# Swapping nanobody side chains against a bacterial DUF1858 protein

The target is a bacterial DUF1858 domain-containing protein, possibly a single domain of it.

Target sequence: MITADIEIEDLVRQYPFSVRYLMEKGIRCIACGEPVWGSLRDAATEKGYDANQLAQFVNEMNTLAEARS

Starting nanobody, numbered sequentially along the chain: QVQLQESGGGLVQAGESLRLSCAASGGTFSDYFMGWFRQAPGKEREFVASIDWDGDTLYAMDFVKGRFTISRDNSKNTLYLQMNSLKPEDTAVYYCAASTDILKIFSPSRPDYWGQGTQVTVSS

Computed backbone of the complex, before any changes:
């Protein structure tokens, strides 16, 4: 299960679809050489997203993860 | 432990298509994330696209978006790059790469295994 405190490295390793998700939301572009360290919360907050937006991202990614399982 | 060999490169005219292949041996192909990279003359090697174990595209760079398709056939231990609508800017040596760690398949400095490269030349 994905939480807001998941480390970006763990998110990508456990949920490969998240590579594109993070890029499309502007949270992290792994393929652009942006850092893979830090939590999802820290990365989203750095980009100016609030707690409600972060919660929405977590819910959407958990839905995507369930659809792929 | 895995060995990679690209093929399918050549000289083509702008607007034409080409399919690259990368044959893998010496390992369990389905354990690897795979990627294509390219290096144009006088430039650094750059990421093109990558694919997970099951054949789902992980990412493809915007400069090839909609024109190139990465795919794999695990029964043949082969990675593919279908290149459509080729442009002179696509001229480069194309390399396939592999790693068991997804974090290593997006940067030209990180993959564990590399092929020897195949030349693609697109004339105007």

All structures and outcomes here are computed predictions, and none has been confirmed by experiment.

## Design 1

Each design swaps binder residues in the parent, the best sequence so far. In the starting parent, Ile102 of CDR3 rests against the target's Val12, Arg13 and Pro16. What does p.Ile102Val do?

Prediction: Affinity is much lower. Valine loses target Pro16, and binder Tyr59 and Phe106 leave target Ala31, although binder Leu103 gains target Pro35 and binder Arg110 forms a salt bridge with target Glu34. These mixed changes do not clearly explain so large a drop, which may be particular to this parent.

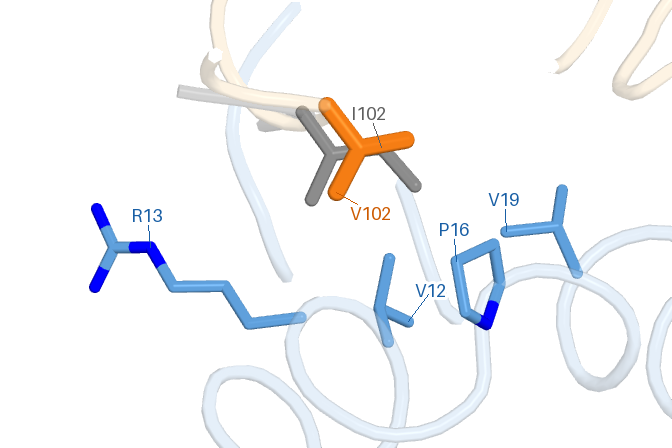
The p.Ile102Val swap, with the old side chain gray, the new one orange and target Val12, Arg13, Pro16 and Val19 blue. Here and below, any dashes link polar atoms that lie close in one sampled model; only those that persist from model to model count as bonds in the text.

## Design 2

Asp101 in CDR3 forms a salt bridge with target Arg13. How does p.Asp101Pro fare?

Prediction: It comes out far behind. The binder adopts a different pose, with Pro101 against target Val19. Proline has no charge to offer arginine and also restricts the backbone, so either effect could be responsible.

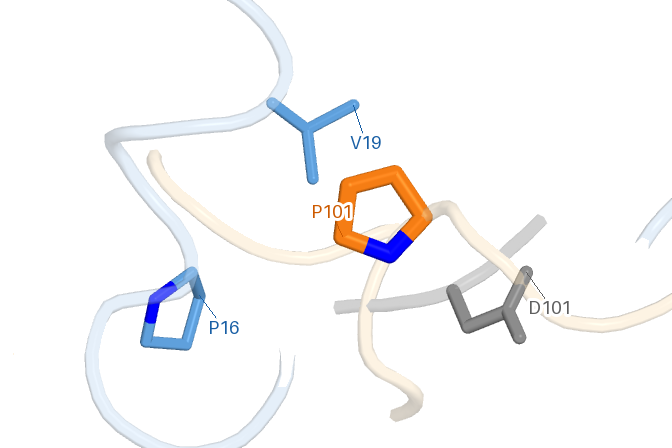
The p.Asp101Pro swap near target Pro16 and Val19, with the old binder laid onto the new pose.

## Design 3

Thr57 in CDR2 makes a backbone hydrogen bond to target Arg20, Asp101 pairs with target Arg13, and Leu103 in CDR3 touches target Glu9, Val12, Arg13 and Val36. What follows from p.Thr57Tyr + p.Asp101Leu + p.Leu103Phe?

Prediction: The set is predicted to weaken binding greatly. Tyr57 keeps the hydrogen bond and leans on Arg20, while Phe103 trades Val36 for target Ile30 and Pro35. Leu101 finds no steady partner. Binder Asp56 and Arg110 gain salt bridges, but binder contacts with target Ala31 disappear. Losing the charge at 101 is a plausible cause, though no swap is isolated.

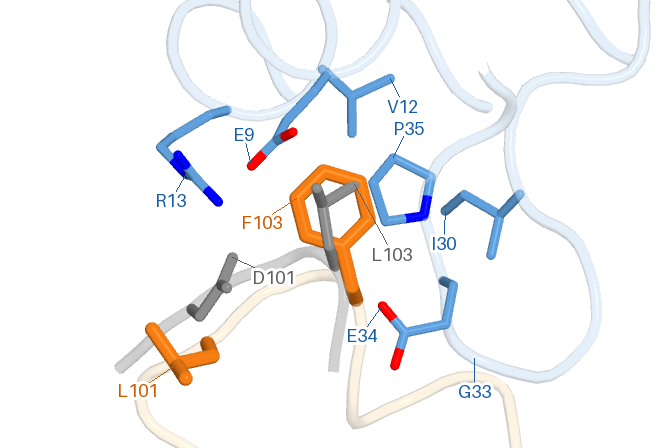
The p.Leu103Phe and p.Asp101Leu swaps among target Glu9, Val12, Arg13, Ile30 and Pro35.

## Design 4

Thr57 bonds to target Arg20, Ile102 covers target Val12, Arg13 and Pro16, and Phe106 in CDR3 meets target Val19, Ile30 and Ala31. What is the effect of p.Thr57Ser + p.Ile102Thr + p.Phe106Met?

Prediction: The combination is predicted to be very harmful, and the binder cannot be placed reliably. Adding a hydroxyl at 102 and removing the ring at 106 may both spoil nonpolar packing, but their shares cannot be separated.

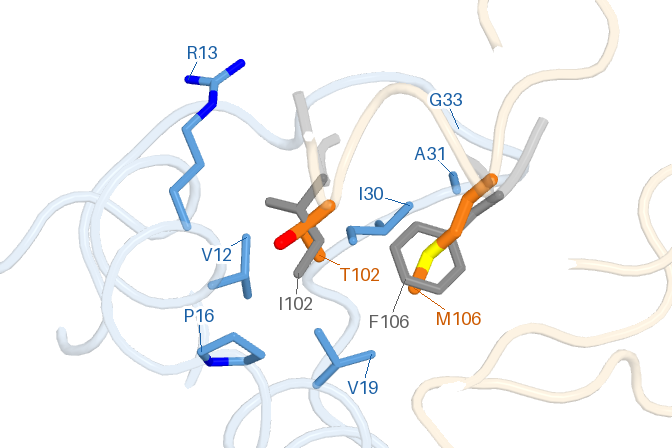
The p.Ile102Thr and p.Phe106Met swaps near target Val12, Pro16, Val19, Ile30 and Ala31.

## Design 5

Leu103 lies against target Glu9, Val12, Arg13 and Val36. Where does p.Leu103Gln leave the design?

Prediction: It falls far behind the parent, with no dependable binding arrangement. Despite the charged neighbors, this site probably calls for a hydrophobic group: glutamine's amide would give up water to sit beside the valines.

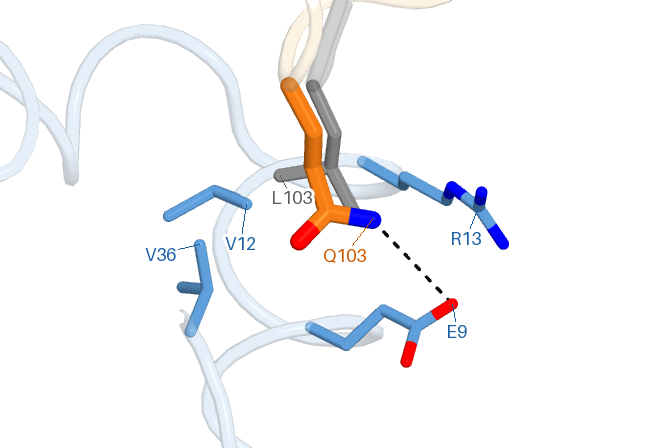
The p.Leu103Gln swap with target Glu9, Val12, Arg13 and Val36.

## Design 6

The ring of Phe106 touches target Val19, Ile30 and Ala31. What happens with p.Phe106Asn?

Prediction: Predicted affinity is much lower. Asparagine retains only Ala31. It is probably too short and too polar to cover the aliphatic surface of Val19 and Ile30.

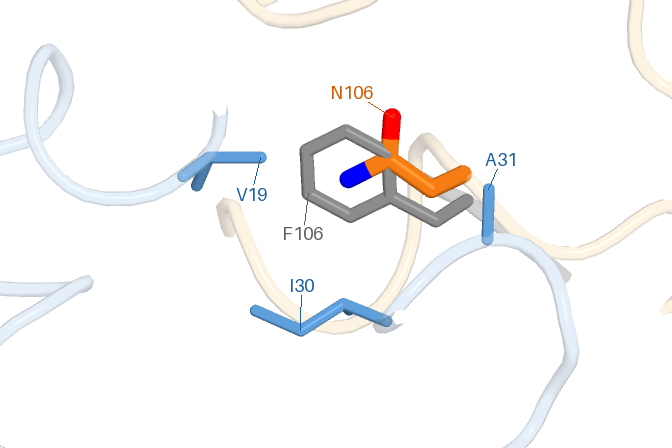
The p.Phe106Asn swap beside target Val19, Ile30 and Ala31.

## Design 7

Tyr59 in CDR2 sits against target Met23 and Ala31. How does p.Tyr59Trp compare?

Prediction: This swap is predicted to strengthen binding, and the design becomes the parent. Tryptophan keeps both partners and adds target Arg20 and Glu24. Its broader ring likely covers more of that helix, including the nonpolar stems of the charged side chains.

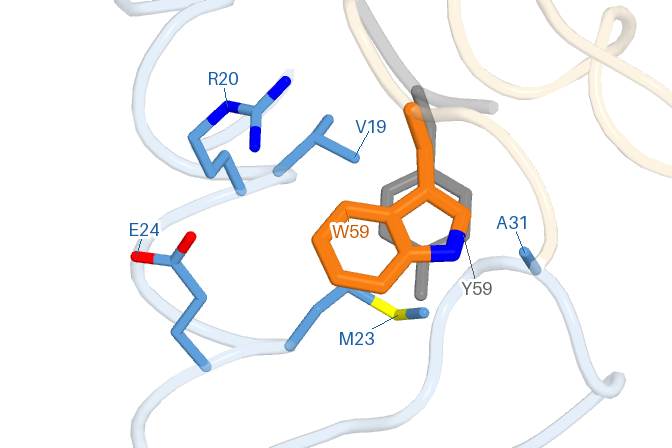
The p.Tyr59Trp swap with target Val19, Arg20, Met23, Glu24 and Ala31.

## Design 8

Trp53 in CDR2 and Pro111 in CDR3 have no steady target partners, while Ile102 touches target Val12, Arg13 and Pro16. What does p.Trp53Arg + p.Ile102Val + p.Pro111Val do?

Prediction: The design comes out ahead, and all three swaps pass into the new parent. Val102 loses Pro16, and neither Arg53 nor Val111 settles against the target, so the contacts do not explain the gain. An indirect effect on loop shape is possible. The contrast with Design 1 suggests that the effect of Val102 depends on the surrounding sequence.

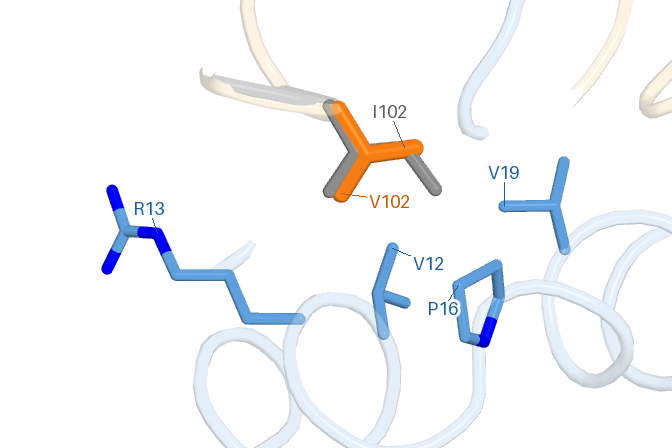
The p.Ile102Val swap near target Val12, Arg13, Pro16 and Val19.

## Design 9

Trp59 spans target Arg20, Met23, Glu24 and Ala31. What comes of restoring tyrosine with p.Trp59Tyr?

Prediction: Affinity is lower. Tyrosine reaches only Met23 and Ala31, and binder Thr57 loses its backbone hydrogen bond to Arg20. Together with Design 7, this supports the inference that the larger ring suits this helix better.

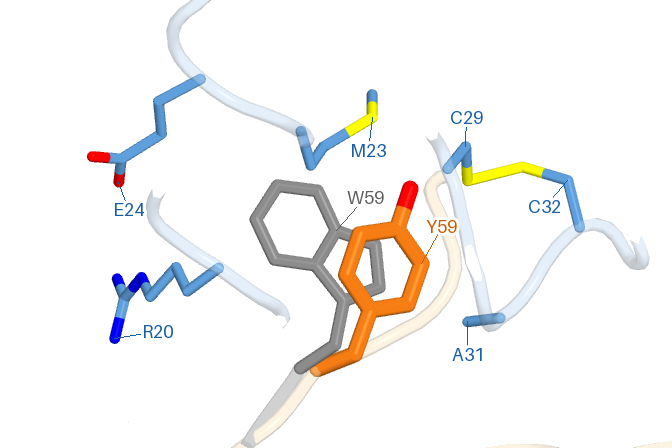
The p.Trp59Tyr swap with target Arg20, Met23, Glu24 and Ala31.

## Design 10

In the parent, Phe33 of CDR1 touches target Pro16, Leu58 of CDR2 touches target Pro16 and Val19, and Val102 touches target Val12 and Arg13. How does p.Phe33Gln + p.Leu58Met + p.Val102Thr fare?

Prediction: It is predicted to weaken binding sharply. The pose shifts: Gln33 only grazes Pro16, Met58 loses Val19, and Thr102 loses Arg13. Binder Trp59 also leaves target Glu24 and Ala31, and binder Phe47 leaves Ala31. Poorer nonpolar cover around Pro16 may be the cause, but no single swap can be blamed.

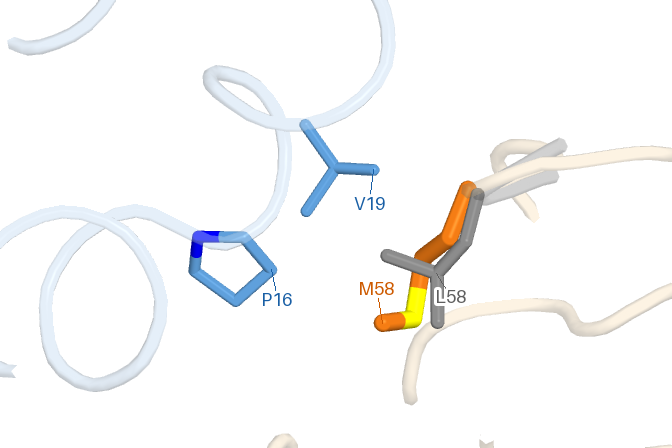
The p.Leu58Met swap against target Pro16 and Val19.

## Design 11

Asp101 still pairs with target Arg13. What is the effect of p.Asp101Tyr?

Prediction: The swap is predicted to be very harmful, leaving the binder's position uncertain. Tyrosine is bulky and neutral. Like proline and leucine before it, it cannot form the salt bridge, which suggests that the negative charge matters.

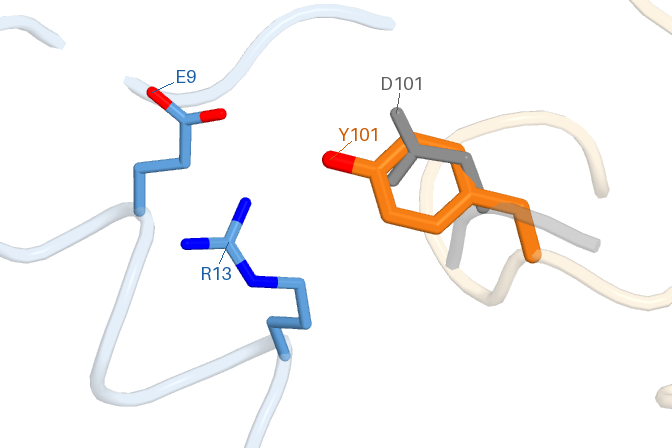
The p.Asp101Tyr swap near target Glu9 and Arg13.

## Design 12

Val102 contacts target Val12 and Arg13. What happens when p.Val102Ile brings back the original residue?

Prediction: The swap is predicted to be harmless but no real help, and the parent keeps valine. Isoleucine regains target Pro16, so that contact appears dispensable here. The gain in Design 8 therefore probably comes from position 53, position 111 or both.

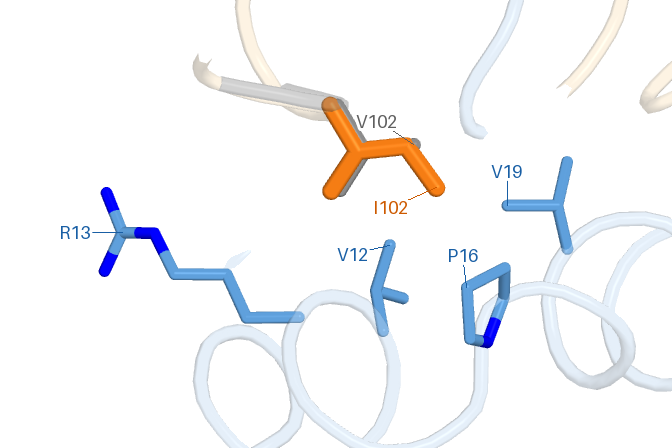
The p.Val102Ile swap with target Val12, Arg13, Pro16 and Val19.

## Design 13

Leu58 nestles against target Pro16 and Val19. Where does p.Leu58Gln leave the design?

Prediction: It comes out far behind, and no reliable pose emerges. Neither the proline ring nor the valine side chain can hydrogen bond with an amide, so glutamine likely pays for leaving water and gets little in return.

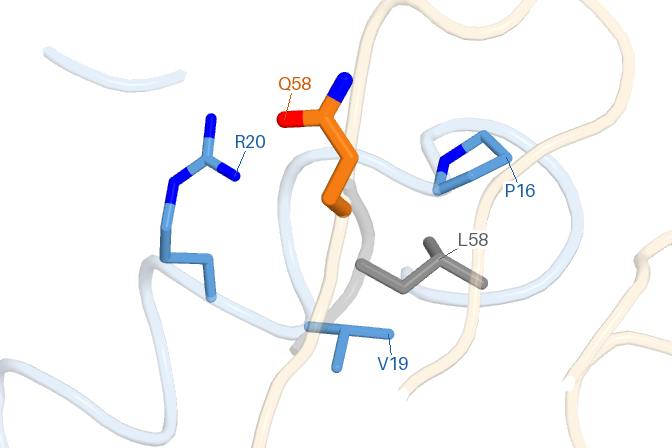
The p.Leu58Gln swap near target Pro16, Val19 and Arg20, with the variant laid onto the earlier design's pose.

## Design 14

Leu103 touches target Glu9, Val12, Arg13 and Val36. What does p.Leu103Phe do on its own?

Prediction: Predicted affinity is higher, and this design becomes the parent. Phenylalanine keeps Glu9, Val12 and Arg13 and trades Val36 for Ile30, Glu34 and Pro35 in the target's loop. Binder Arg110 gains a salt bridge with Glu34 and a hydrogen bond to the backbone of target Gly33. A bond between the backbones of binder Leu58 and target Arg20 replaces the one from Thr57, while binder Phe47 and Trp59 leave target Ala31.

The ring probably fills the space between helix and loop better than leucine does. Its presence in Design 3 shows how a useful swap can be hidden by its companions or its parent.

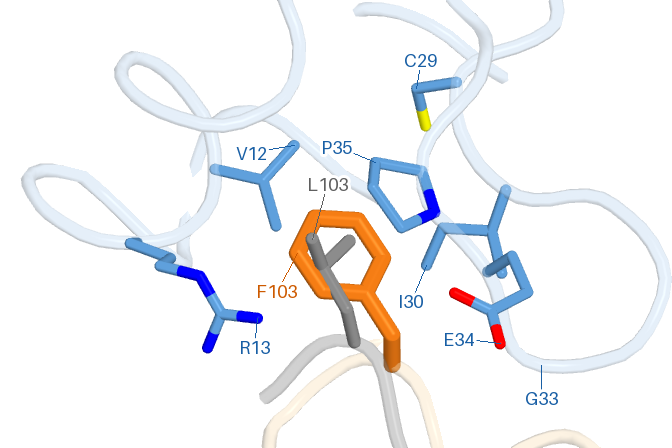
The p.Leu103Phe swap among target Val12, Arg13, Ile30, Gly33, Glu34 and Pro35.

## Design 15

Phe33 touches target Pro16, Asp101 pairs with target Arg13, and Arg110 in CDR3 engages target Gly33 and Glu34. What follows from p.Phe33Leu + p.Asp101Tyr + p.Arg110Trp?

Prediction: Affinity is far lower, and the complex has no trustworthy arrangement. The swaps remove the binder's charge from both salt bridges. Tyr101 alone is very harmful in the prediction for Design 11, so this result says little about the other two swaps.

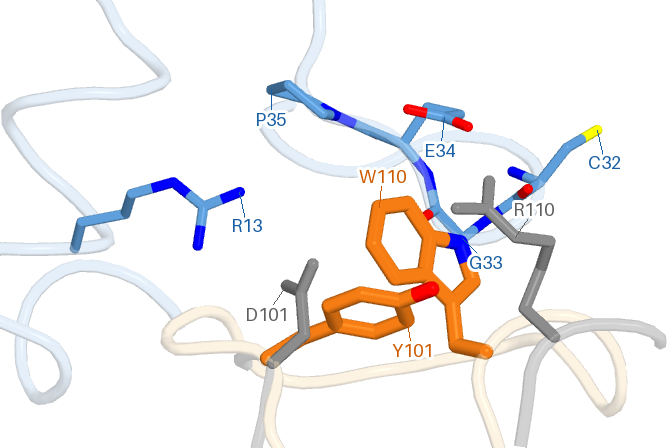
The p.Arg110Trp and p.Asp101Tyr swaps near target Arg13, Gly33 and Glu34, with the variant laid onto the earlier design's pose.

## Design 16

Thr57 now just brushes target Arg20. Phe103 spans the target's helix at Val12 and its loop at Ile30 and Pro35, and Arg110 holds target Gly33 and Glu34. How does p.Thr57Ile + p.Phe103Leu + p.Arg110Asp compare?

Prediction: The set is predicted to weaken binding. Ile57 takes over the backbone bond to Arg20 from binder Leu58, and contacts with target Ala31 return. Leu103, however, withdraws from Ile30, Glu34 and Pro35, and Asp110 has no steady partner. Aspartate could be repelled by Glu34, but undoing Design 14 might explain the drop by itself.

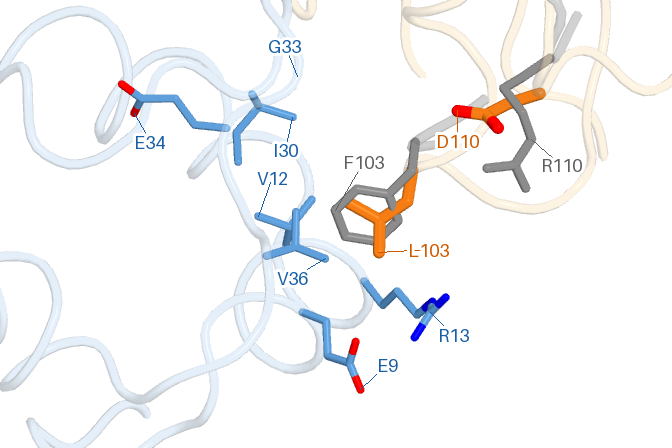
The p.Phe103Leu and p.Arg110Asp swaps with target Val12, Ile30, Gly33, Glu34 and Val36.

## Design 17

Arg53 has no steady target partner, Trp59 covers target Arg20, Met23 and Glu24, and Phe103 reaches from target Val12 to Pro35. What is the effect of p.Arg53Trp + p.Trp59Tyr + p.Phe103Leu?

Prediction: The design lands far behind the parent. In a shifted pose, Trp53 meets target Pro16, Tyr59 trades Arg20 and Glu24 for target Cys29 and Ala31, and Leu103 loses Val12 and its hold on Ile30, Glu34 and Pro35. Binder Phe106 leaves Ile30, and the hydrogen bonds from binder Leu58 and Arg110 vanish. Shrinking both 59 and 103 likely contributes, in line with the single swaps there, while the role of 53 stays unresolved.

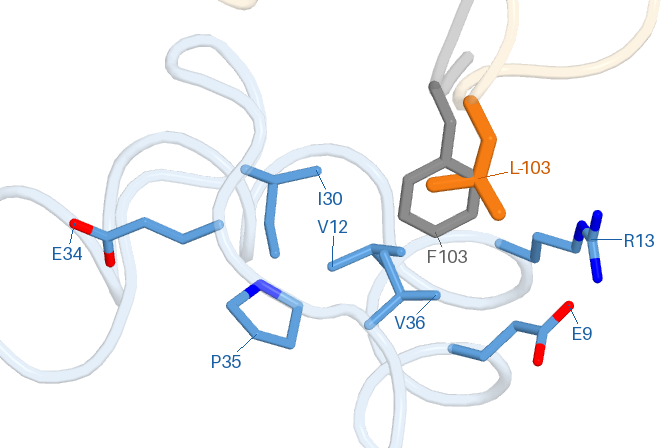
The p.Phe103Leu swap among target Glu9, Val12, Arg13, Ile30, Pro35 and Val36.

## Design 18

Phe103 touches target Glu9, Val12, Arg13, Ile30, Glu34 and Pro35. What happens with p.Phe103Tyr?

Prediction: Predicted affinity is much lower. Tyrosine touches the same residues, so the contacts do not account for the loss. The added hydroxyl may crowd the site or be buried without a good hydrogen-bond partner.

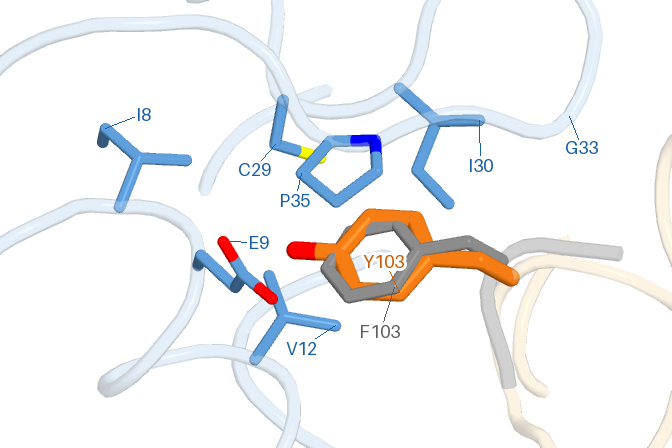
The p.Phe103Tyr swap with target Ile8, Val12, Cys29, Ile30, Gly33 and Pro35.

## Design 19

Phe106 rests on target Val19 and Ile30. How does p.Phe106Tyr fare?

Prediction: This swap is predicted to be very harmful. Tyrosine keeps Ile30 but loses Val19, as does binder Leu58, and binder Trp59 loses target Glu24. As with asparagine, a polar group seems ill suited to this patch, and the longer side chain may also push its neighbors away.

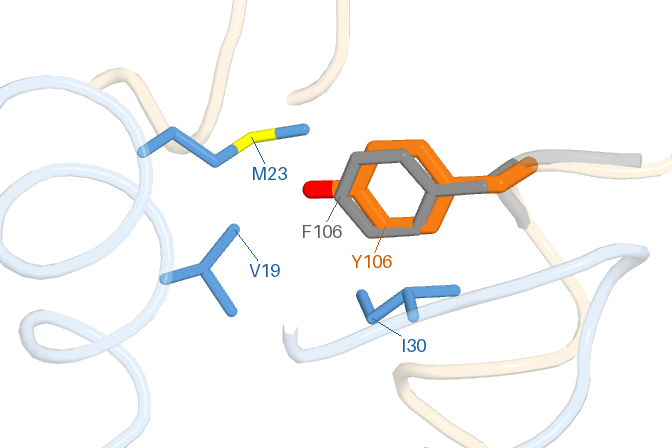
The p.Phe106Tyr swap near target Val19, Met23 and Ile30.

## The best design

Design 14 is the overall best, with a confidently modelled interface and much higher predicted affinity than the start. It carries p.Trp53Arg + p.Tyr59Trp + p.Ile102Val + p.Leu103Phe + p.Pro111Val.

Final sequence: QVQLQESGGGLVQAGESLRLSCAASGGTFSDYFMGWFRQAPGKEREFVASIDRDGDTLWAMDFVKGRFTISRDNSKNTLYLQMNSLKPEDTAVYYCAASTDVFKIFSPSRVDYWGQGTQVTVSS

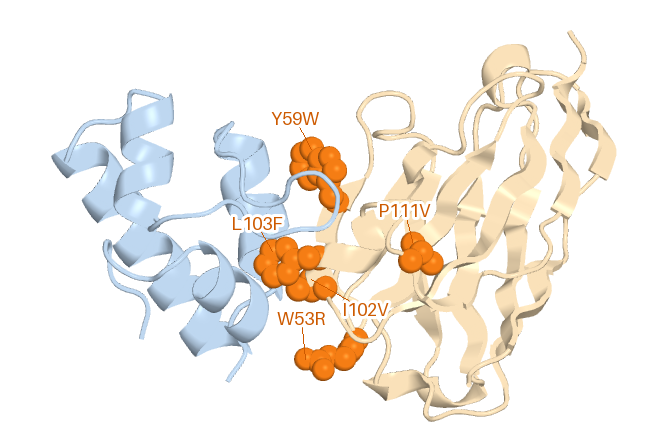
The whole final complex, with the target pale blue, the binder pale orange and the side chains that differ from the start as orange spheres.

## What this target wants

The predictions favor a hydrophobic core supplied by CDR2 and CDR3. Binder Phe103 fits between the target's Val12 helix and its Ile30 to Pro35 loop, Phe106 covers target Val19 and Ile30, and Trp59 lies along target Arg20, Met23 and Glu24. Binder Leu58 meets target Pro16 and Val19, with Phe33 also on Pro16. Position 102 takes valine or isoleucine in the later background, although valine fares badly in the starting one.

Around this core, the predictions favor complementary charges, most clearly binder Asp101 opposite target Arg13. Binder Arg110 pairs with target Glu34, but is only swapped in combination, and the bridge from binder Asp56 to target Arg68 is untested. Arg53 and Val111 belong to a helpful set whose effect remains unexplained.

The predictions disfavor removing the charge at 101, shrinking the side chains at 59 or 103, and placing polar amides at 58, 103 or 106. At 103 and 106, even the single hydroxyl that turns phenylalanine into tyrosine is predicted to weaken binding greatly.